# Reading a Binding Site One Edit at a Time

A phenylalanine sits on an exposed loop of our target, with a tyrosine close by on a helix. A greasy aromatic ring like this gives a binder something to grip, but what should surround it? The target is a KTSC domain-containing protein from Methanoregula, and the sequence shown may be one domain of it. The binder is a minibinder of 84 residues.

Every structure and outcome here is computed, not measured: nobody has made or tested these binders, and their effects on binding are only predictions.

Target sequence: MSLVWHHRLSKQIQELGFDIDKETLVVTRNDGVRRFYGPVSYETYVQISRSSFPEYLIKEIIEGKVPQTGHRLPVKWAP

Starting binder: MSEARIRRTIRRMLRDFREHVRSLGPSPKGDRILRAIERLARGPTLETLEDFKAALGAAGLSVDSLAIEASDAMDALERRLRAQ

Predicted structure:
Amino acid sequence: MSLVWHHRLSKQIQELGFDIDKETLVVTRNDGVRRFYGPVSYETYVQISRSSFPEYLIKEIIEGKVPQTGHRLPVKWAP
Amino acid sequence: MSEARIRRTIRRMLRDFREHVRSLGPSPKGDRILRAIERLARGPTLETLEDFKAALGAAGLSVDSLAIEASDAMDALERRLRAQ
């Protein structure tokens, strides 16, 4: 219940979200798939959300370094 | 977007990006990006803009990877340079 969101972070990232209680970062790209990564500190979420180059930070400190804990397909892909 | 806002936005983006690249330590990819940042900051031309885009591409990134305002400023800069 402690979710924060930043919409349209870049032309390639529709949403960046953070679940404070679960320490989970949510990255939604243009395919609409939400990918969950954790554990991620709140400070790291803030750093990415304020960055002029969020994709560089995500690639360098999240992808391949922080476990992906799940994903959710967009509603229009679900039957 | 005004010319003053374009310059301000791009300078801010280059400063932030330089800090991010430097914080991750030296690497050939990072060094190429830092050189492209310096050239674009020194003088925005079609050549320095294309060199910057090529450095991003070598890292698997593009202008579209920037925060929205920075992406828009880069597109506006390119349009102005091509109109000269």

The phenylalanine is target F53, and the tyrosine is target Y56. In the starting model, binder F17, L61 and L66 pack against F53. Nearby, binder D16, H20 and A67 meet target S51 and S52, while binder D72 and D75 form salt bridges with target K11. We call the best design so far the template; each variant changes it by one edit.

## S71V

Does S71V cost us anything in binding to the target?

Prediction: yes, binding is lost, plainly though not drastically. Binder S71 lies on helix 4 and packs against target K11, close to the binder's two salt-bridging aspartates. With V71, the model finds no placement it trusts, so there are no new contacts to read. A likely reason is that greasy valine suits the charged lysine less well than small, polar serine. The starting design remains the template.

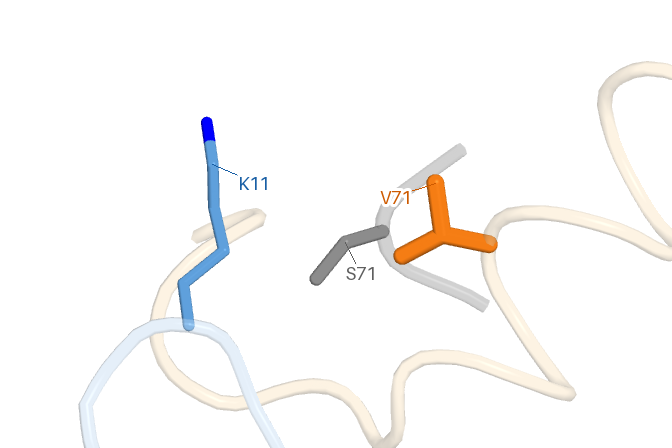
Close-up of S71V beside target K11, with the old side chain in gray, the new one in orange and the target in blue. Only one of the repeated predictions is pictured each time, with dashes for its possible hydrogen bonds; a bond that most other predictions lack is treated as absent in the text.

## A70S

Does A70S weaken or strengthen binding to the target?

Prediction: neither; it's steady. Binder A70, also on helix 4, only grazes target S52, and S70 does the same. The edit adds a hydroxyl, but the model shows no new hydrogen bond from it. Presumably so slight a contact leaves little to win or lose. The template stays as it was.

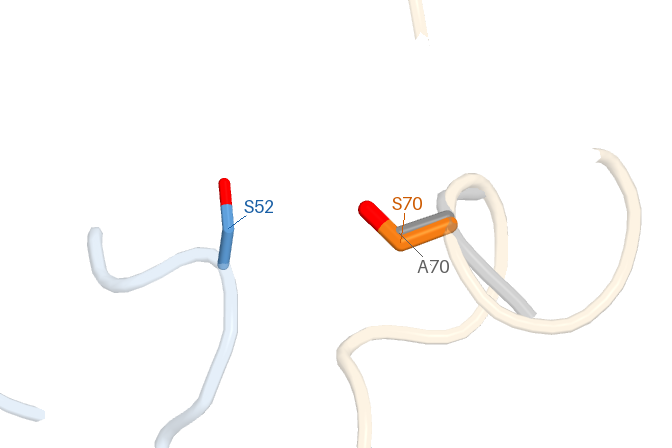
Close-up of A70S, with target S52 drawn.

## A67S

Could you possibly give me your verdict on A67S: a help, a hindrance, or neither for binding the target?

Prediction: a help, and a clear one. Binder residue 67 sits in the loop before helix 4. Alanine and serine both pack on target S52 and pair with it backbone to backbone. Elsewhere, binder D16 and H20 give up hydrogen bonds to S52 and S51 and pack on F53 instead. The contacts don't settle why this is better; perhaps a small polar side chain simply suits this serine-rich spot. The variant with S67 becomes the template.

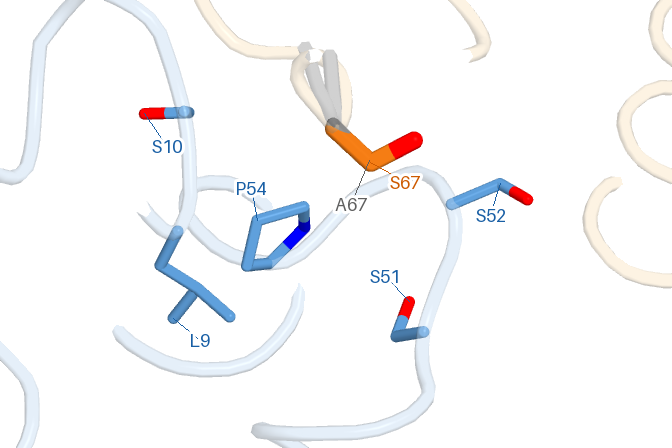
Close-up of A67S, with target L9, S10, S51, S52 and P54 drawn.

## S67T

What's the verdict on S67T?

Prediction: unfavourable, with much weaker binding. Threonine keeps serine's hydroxyl and adds a methyl group. In the template, S67 packs on target S52 and shares a backbone pairing with it; with T67, the model cannot settle on a pose. Since the hydroxyl is still there, the likely culprit is the extra bulk. The template keeps S67.

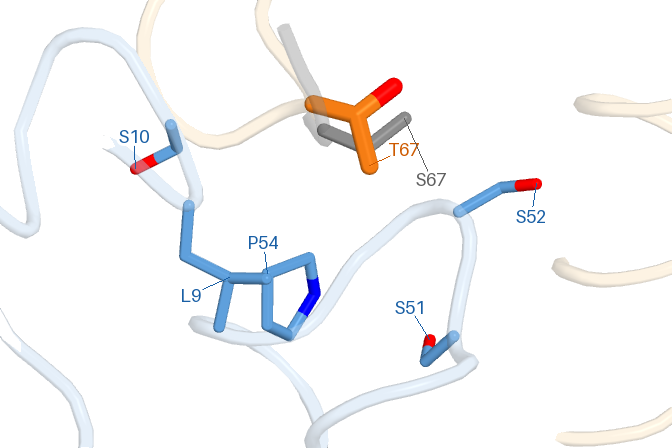
Close-up of S67T, with target L9, S10, S51, S52 and P54 drawn.

## L66I

Is binding lost with L66I?

Prediction: yes, binding declines steeply. Binder L66, in the same loop, packs on target F53, and I66 still does. Around it, though, D16 and H20 leave F53, and V21 leaves Y56, while D16 regains its hydrogen bond to S52. Isoleucine is as greasy as leucine but branches nearer the backbone, so shape, rather than greasiness, is the probable problem. The template keeps L66.

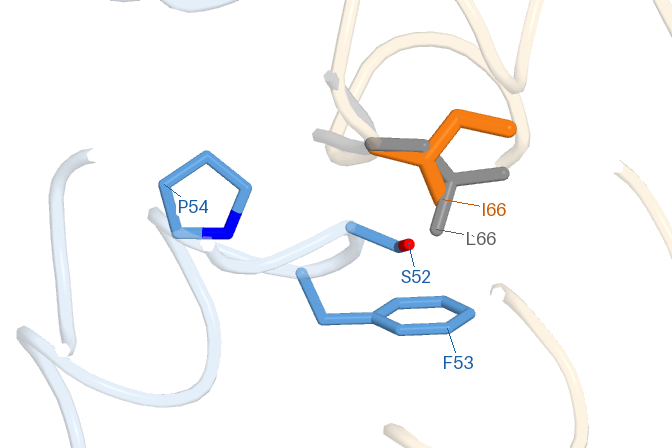
Close-up of L66I, with target S52, F53 and P54 drawn.

## D16M

Had D16M been chosen, would the binder have held onto the target more firmly?

Prediction: no, far less firmly. Binder D16 is on helix 1, where it packs on target F53 in the template; in the starting design it hydrogen-bonds to S52 instead. Methionine might look like a better partner for an aromatic ring, yet the model offers no reliable pose for M16. One inference is that this spot, bordered by target serines, needs aspartate's polarity or charge. The template keeps D16.

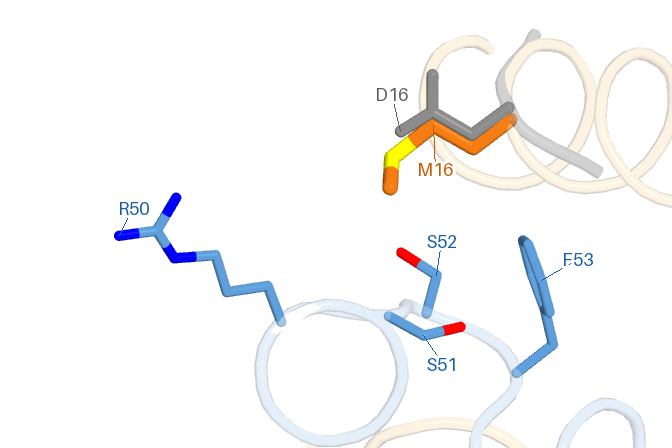
Close-up of D16M, with target R50, S51, S52 and F53 drawn.

## L66D

Does L66D cost us anything in binding to the target?

Prediction: yes, a great deal. The edit swaps the greasy side chain that covers target F53 for a short, negatively charged one. No dependable arrangement emerges for D66, so its contacts can't be compared with leucine's. The probable reason is plain: a charge is a poor match for a greasy ring. L66 stays in the template.

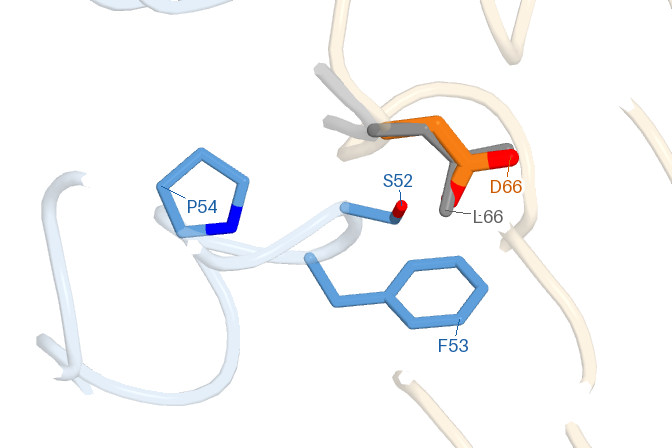
Close-up of L66D, with target S52, F53 and P54 drawn.

## D64N

Does D64N weaken or strengthen binding to the target?

Prediction: it weakens binding, by a plain margin. Binder D64, in the loop, packs on target K11 and Q12, and N64 does too. The variant even gains hydrogen bonds from D16 to S52 and from H20 to S51, while losing the G60 backbone's hydrogen bond to K59. Asparagine is close to aspartate in size but has no charge, so the loss may come from missing the negative charge near positive K11. The template keeps D64.

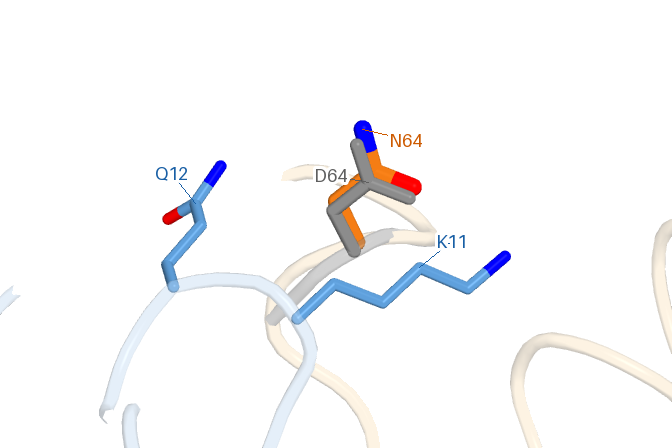
Close-up of D64N, with target K11 and Q12 drawn.

## K29D

Could you possibly give me your verdict on K29D: a help, a hindrance, or neither for binding the target?

Prediction: a help, and a large one. Binder residue 29 is on helix 2 and has no steady contact with the target, either as lysine or as aspartate. The only listed change is a loss: the G60 backbone's hydrogen bond to target K59. So the contacts don't explain the gain. A tentative thought is that a negative charge suits a target face rich in lysine and arginine, even from a distance. The template now carries S67 and D29.

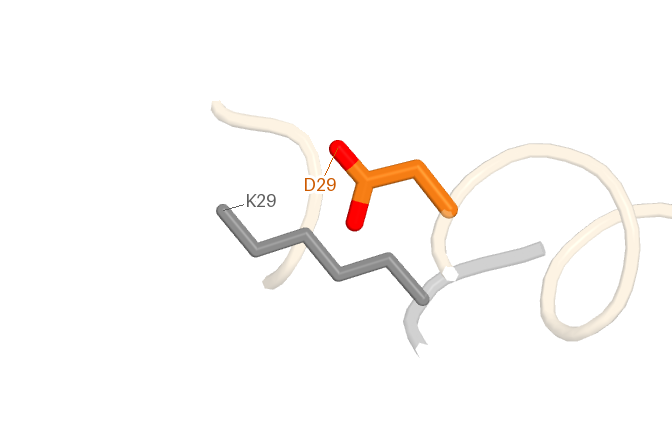
Close-up of K29D, with no target residue near enough to be drawn.

## L66R

What's the verdict on L66R?

Prediction: unfavourable, with far weaker binding. Arginine is long and positively charged, where leucine is compact and greasy against target F53. The modelled complex gives no trustworthy position for R66. Its charge and length both seem ill suited to the place leucine fills. The template keeps L66.

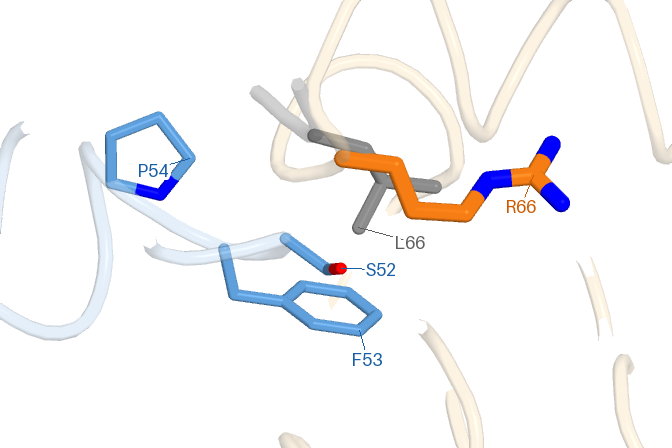
Close-up of L66R, with target S52, F53 and P54 drawn.

## L66F

Is binding lost with L66F?

Prediction: yes, heavily. On paper, a second aromatic ring beside target F53 sounds appealing. Yet the model can't place F66 with any confidence, whereas L66 packs on F53 steadily. Phenylalanine is greasy enough, so its larger, flat ring probably doesn't fit the space. The template keeps L66.

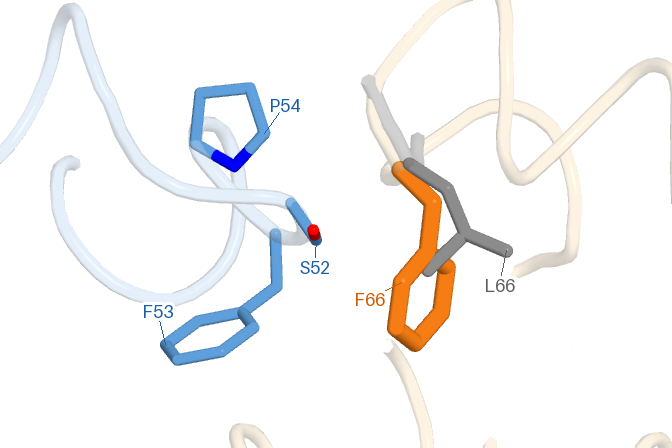
Close-up of L66F, with target S52, F53 and P54 drawn.

## I68N

Had I68N been chosen, would the binder have held onto the target more firmly?

Prediction: no, much less firmly. Binder I68, on helix 4, packs on target R8, S10 and K11. N68 gains hydrogen bonds to the backbone of R8 and K11 and a backbone pairing with L9, but keeps packing only on S10. Meanwhile binder D75 loses its salt bridge with K11, and D64 its backbone pairing there. The new hydrogen bonds apparently don't repay the lost greasy packing and salt bridge. The template keeps I68.

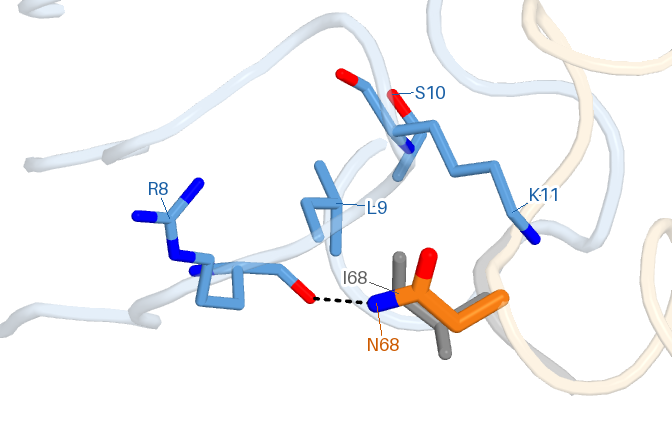
Close-up of I68N, with target R8, L9, S10 and K11 drawn.

## G60D

Does G60D cost us anything in binding to the target?

Prediction: yes, a large amount. Binder G60 is a loop residue with no steady contact in the template, and D60 makes none either, despite target K59 being nearby. The harm shows up elsewhere: I33 leaves Y56, L61 leaves E55, and D64 loses its backbone pairing with K11. Glycine is unusually flexible, so a side chain here may disturb the loop. The template keeps G60.

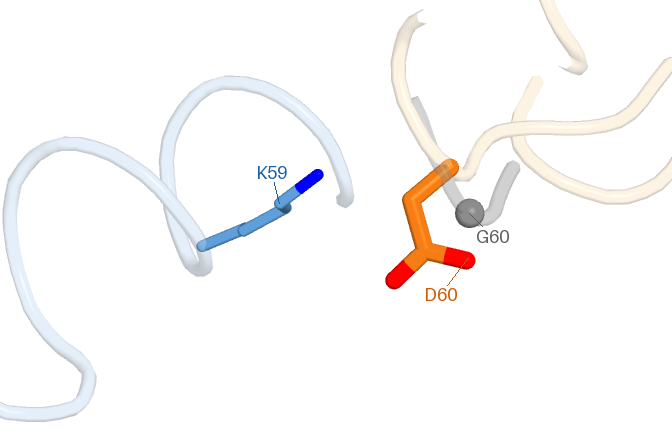
Close-up of G60D, with target K59 drawn.

## S65E

Does S65E weaken or strengthen binding to the target?

Prediction: it weakens binding severely. Binder S65, in the loop, hydrogen-bonds to target Q12 and packs on target E55. For E65, the model yields no pose worth reading. Glutamate is larger than serine and carries the same negative charge as E55, so repulsion is a reasonable suspicion. The template keeps S65.

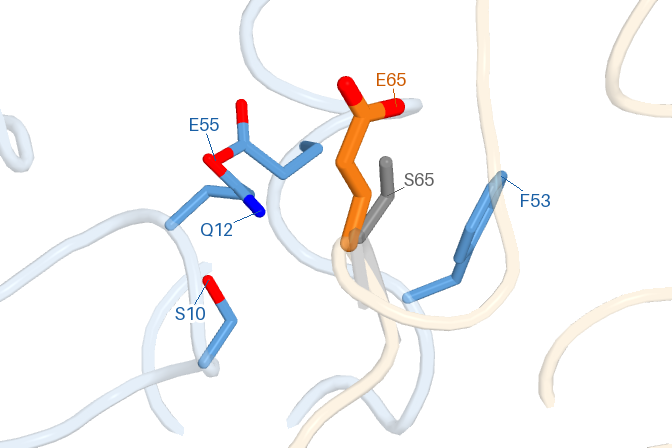
Close-up of S65E, with target S10, Q12, F53 and E55 drawn.

## S65P

Could you possibly give me your verdict on S65P: a help, a hindrance, or neither for binding the target?

Prediction: a hindrance, and a serious one. Proline avoids the charge problem, but it is rigid and has no hydroxyl. The model again fails to commit to a pose, so serine's contacts with Q12 and E55 have no visible replacement. Losing serine's polar group may be what hurts. The template keeps S65.

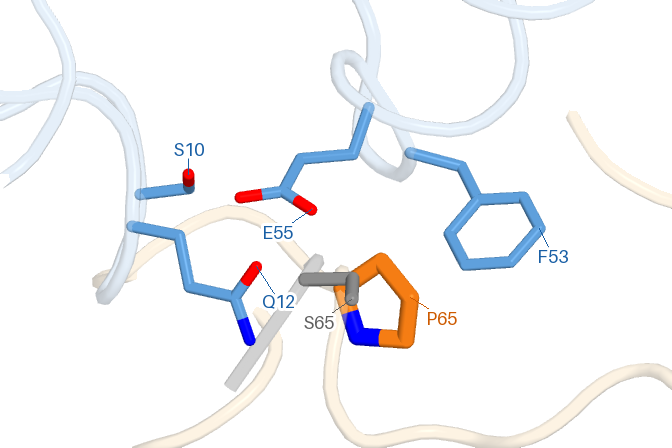
Close-up of S65P, with target S10, Q12, F53 and E55 drawn.

## L66Q

What's the verdict on L66Q?

Prediction: unfavourable, with plainly weaker binding. Q66 still packs on target F53, and binder L56 and S65 join it there. Against that, I33 leaves Y56, L61 leaves E55, and D64 loses its backbone pairing with K11. Glutamine is uncharged but polar, so it is probably a poorer cover for a greasy ring than leucine. The template keeps L66.

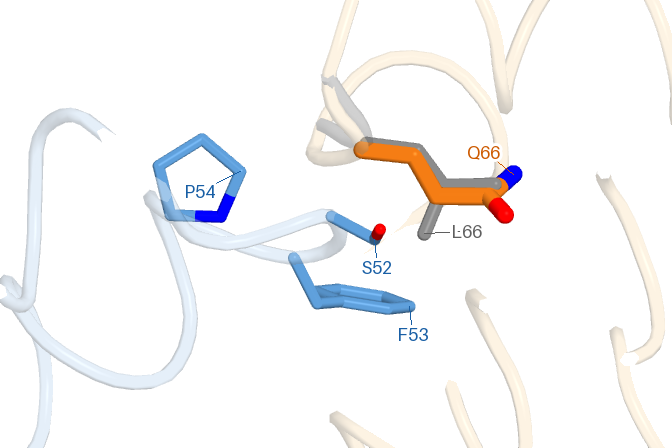
Close-up of L66Q, with target S52, F53 and P54 drawn.

## The best design

The best design overall is the template carrying A67S and K29D. It is predicted to bind far better than the starting design, and its modelled interface is confident.

Final binder: MSEARIRRTIRRMLRDFREHVRSLGPSPDGDRILRAIERLARGPTLETLEDFKAALGAAGLSVDSLSIEASDAMDALERRLRAQ

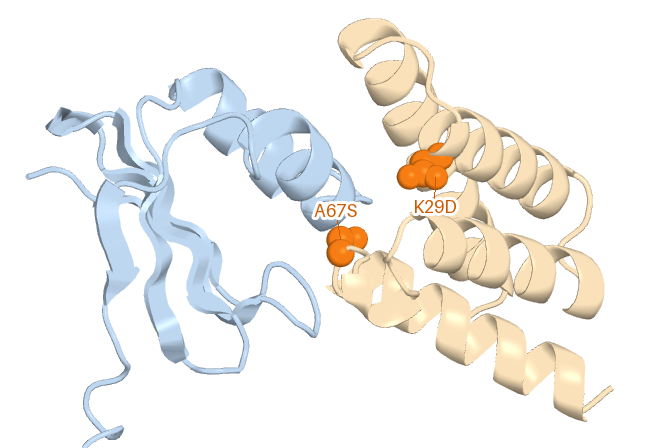
The whole final complex, with the target in pale blue, the binder in pale orange and the side chains that differ from the start as orange spheres.

## What this target wants from a binder

The predictions favor leucine at binder position 66, over target F53. Isoleucine, phenylalanine, glutamine, aspartate and arginine all fare worse there, so both greasiness and shape seem to matter. Beside it, position 67 favors a small side chain: serine beats alanine, while threonine does badly. Position 65 also favors serine over glutamate or proline.

Around target K11, the predictions favor aspartate at 64, isoleucine at 68 and serine at 71. The salt bridges from D72 and D75 look worth keeping, though neither residue was varied. Aspartate at 16 is favored over methionine, and glycine at 60 over aspartate. Position 70 accepts alanine or serine equally.

Avoid adding bulk to the tight loop, or trading greasy packing for hydrogen bonds at 68. Look beyond the interface too: K29D brings a large predicted gain without touching the target, for reasons the contacts leave open.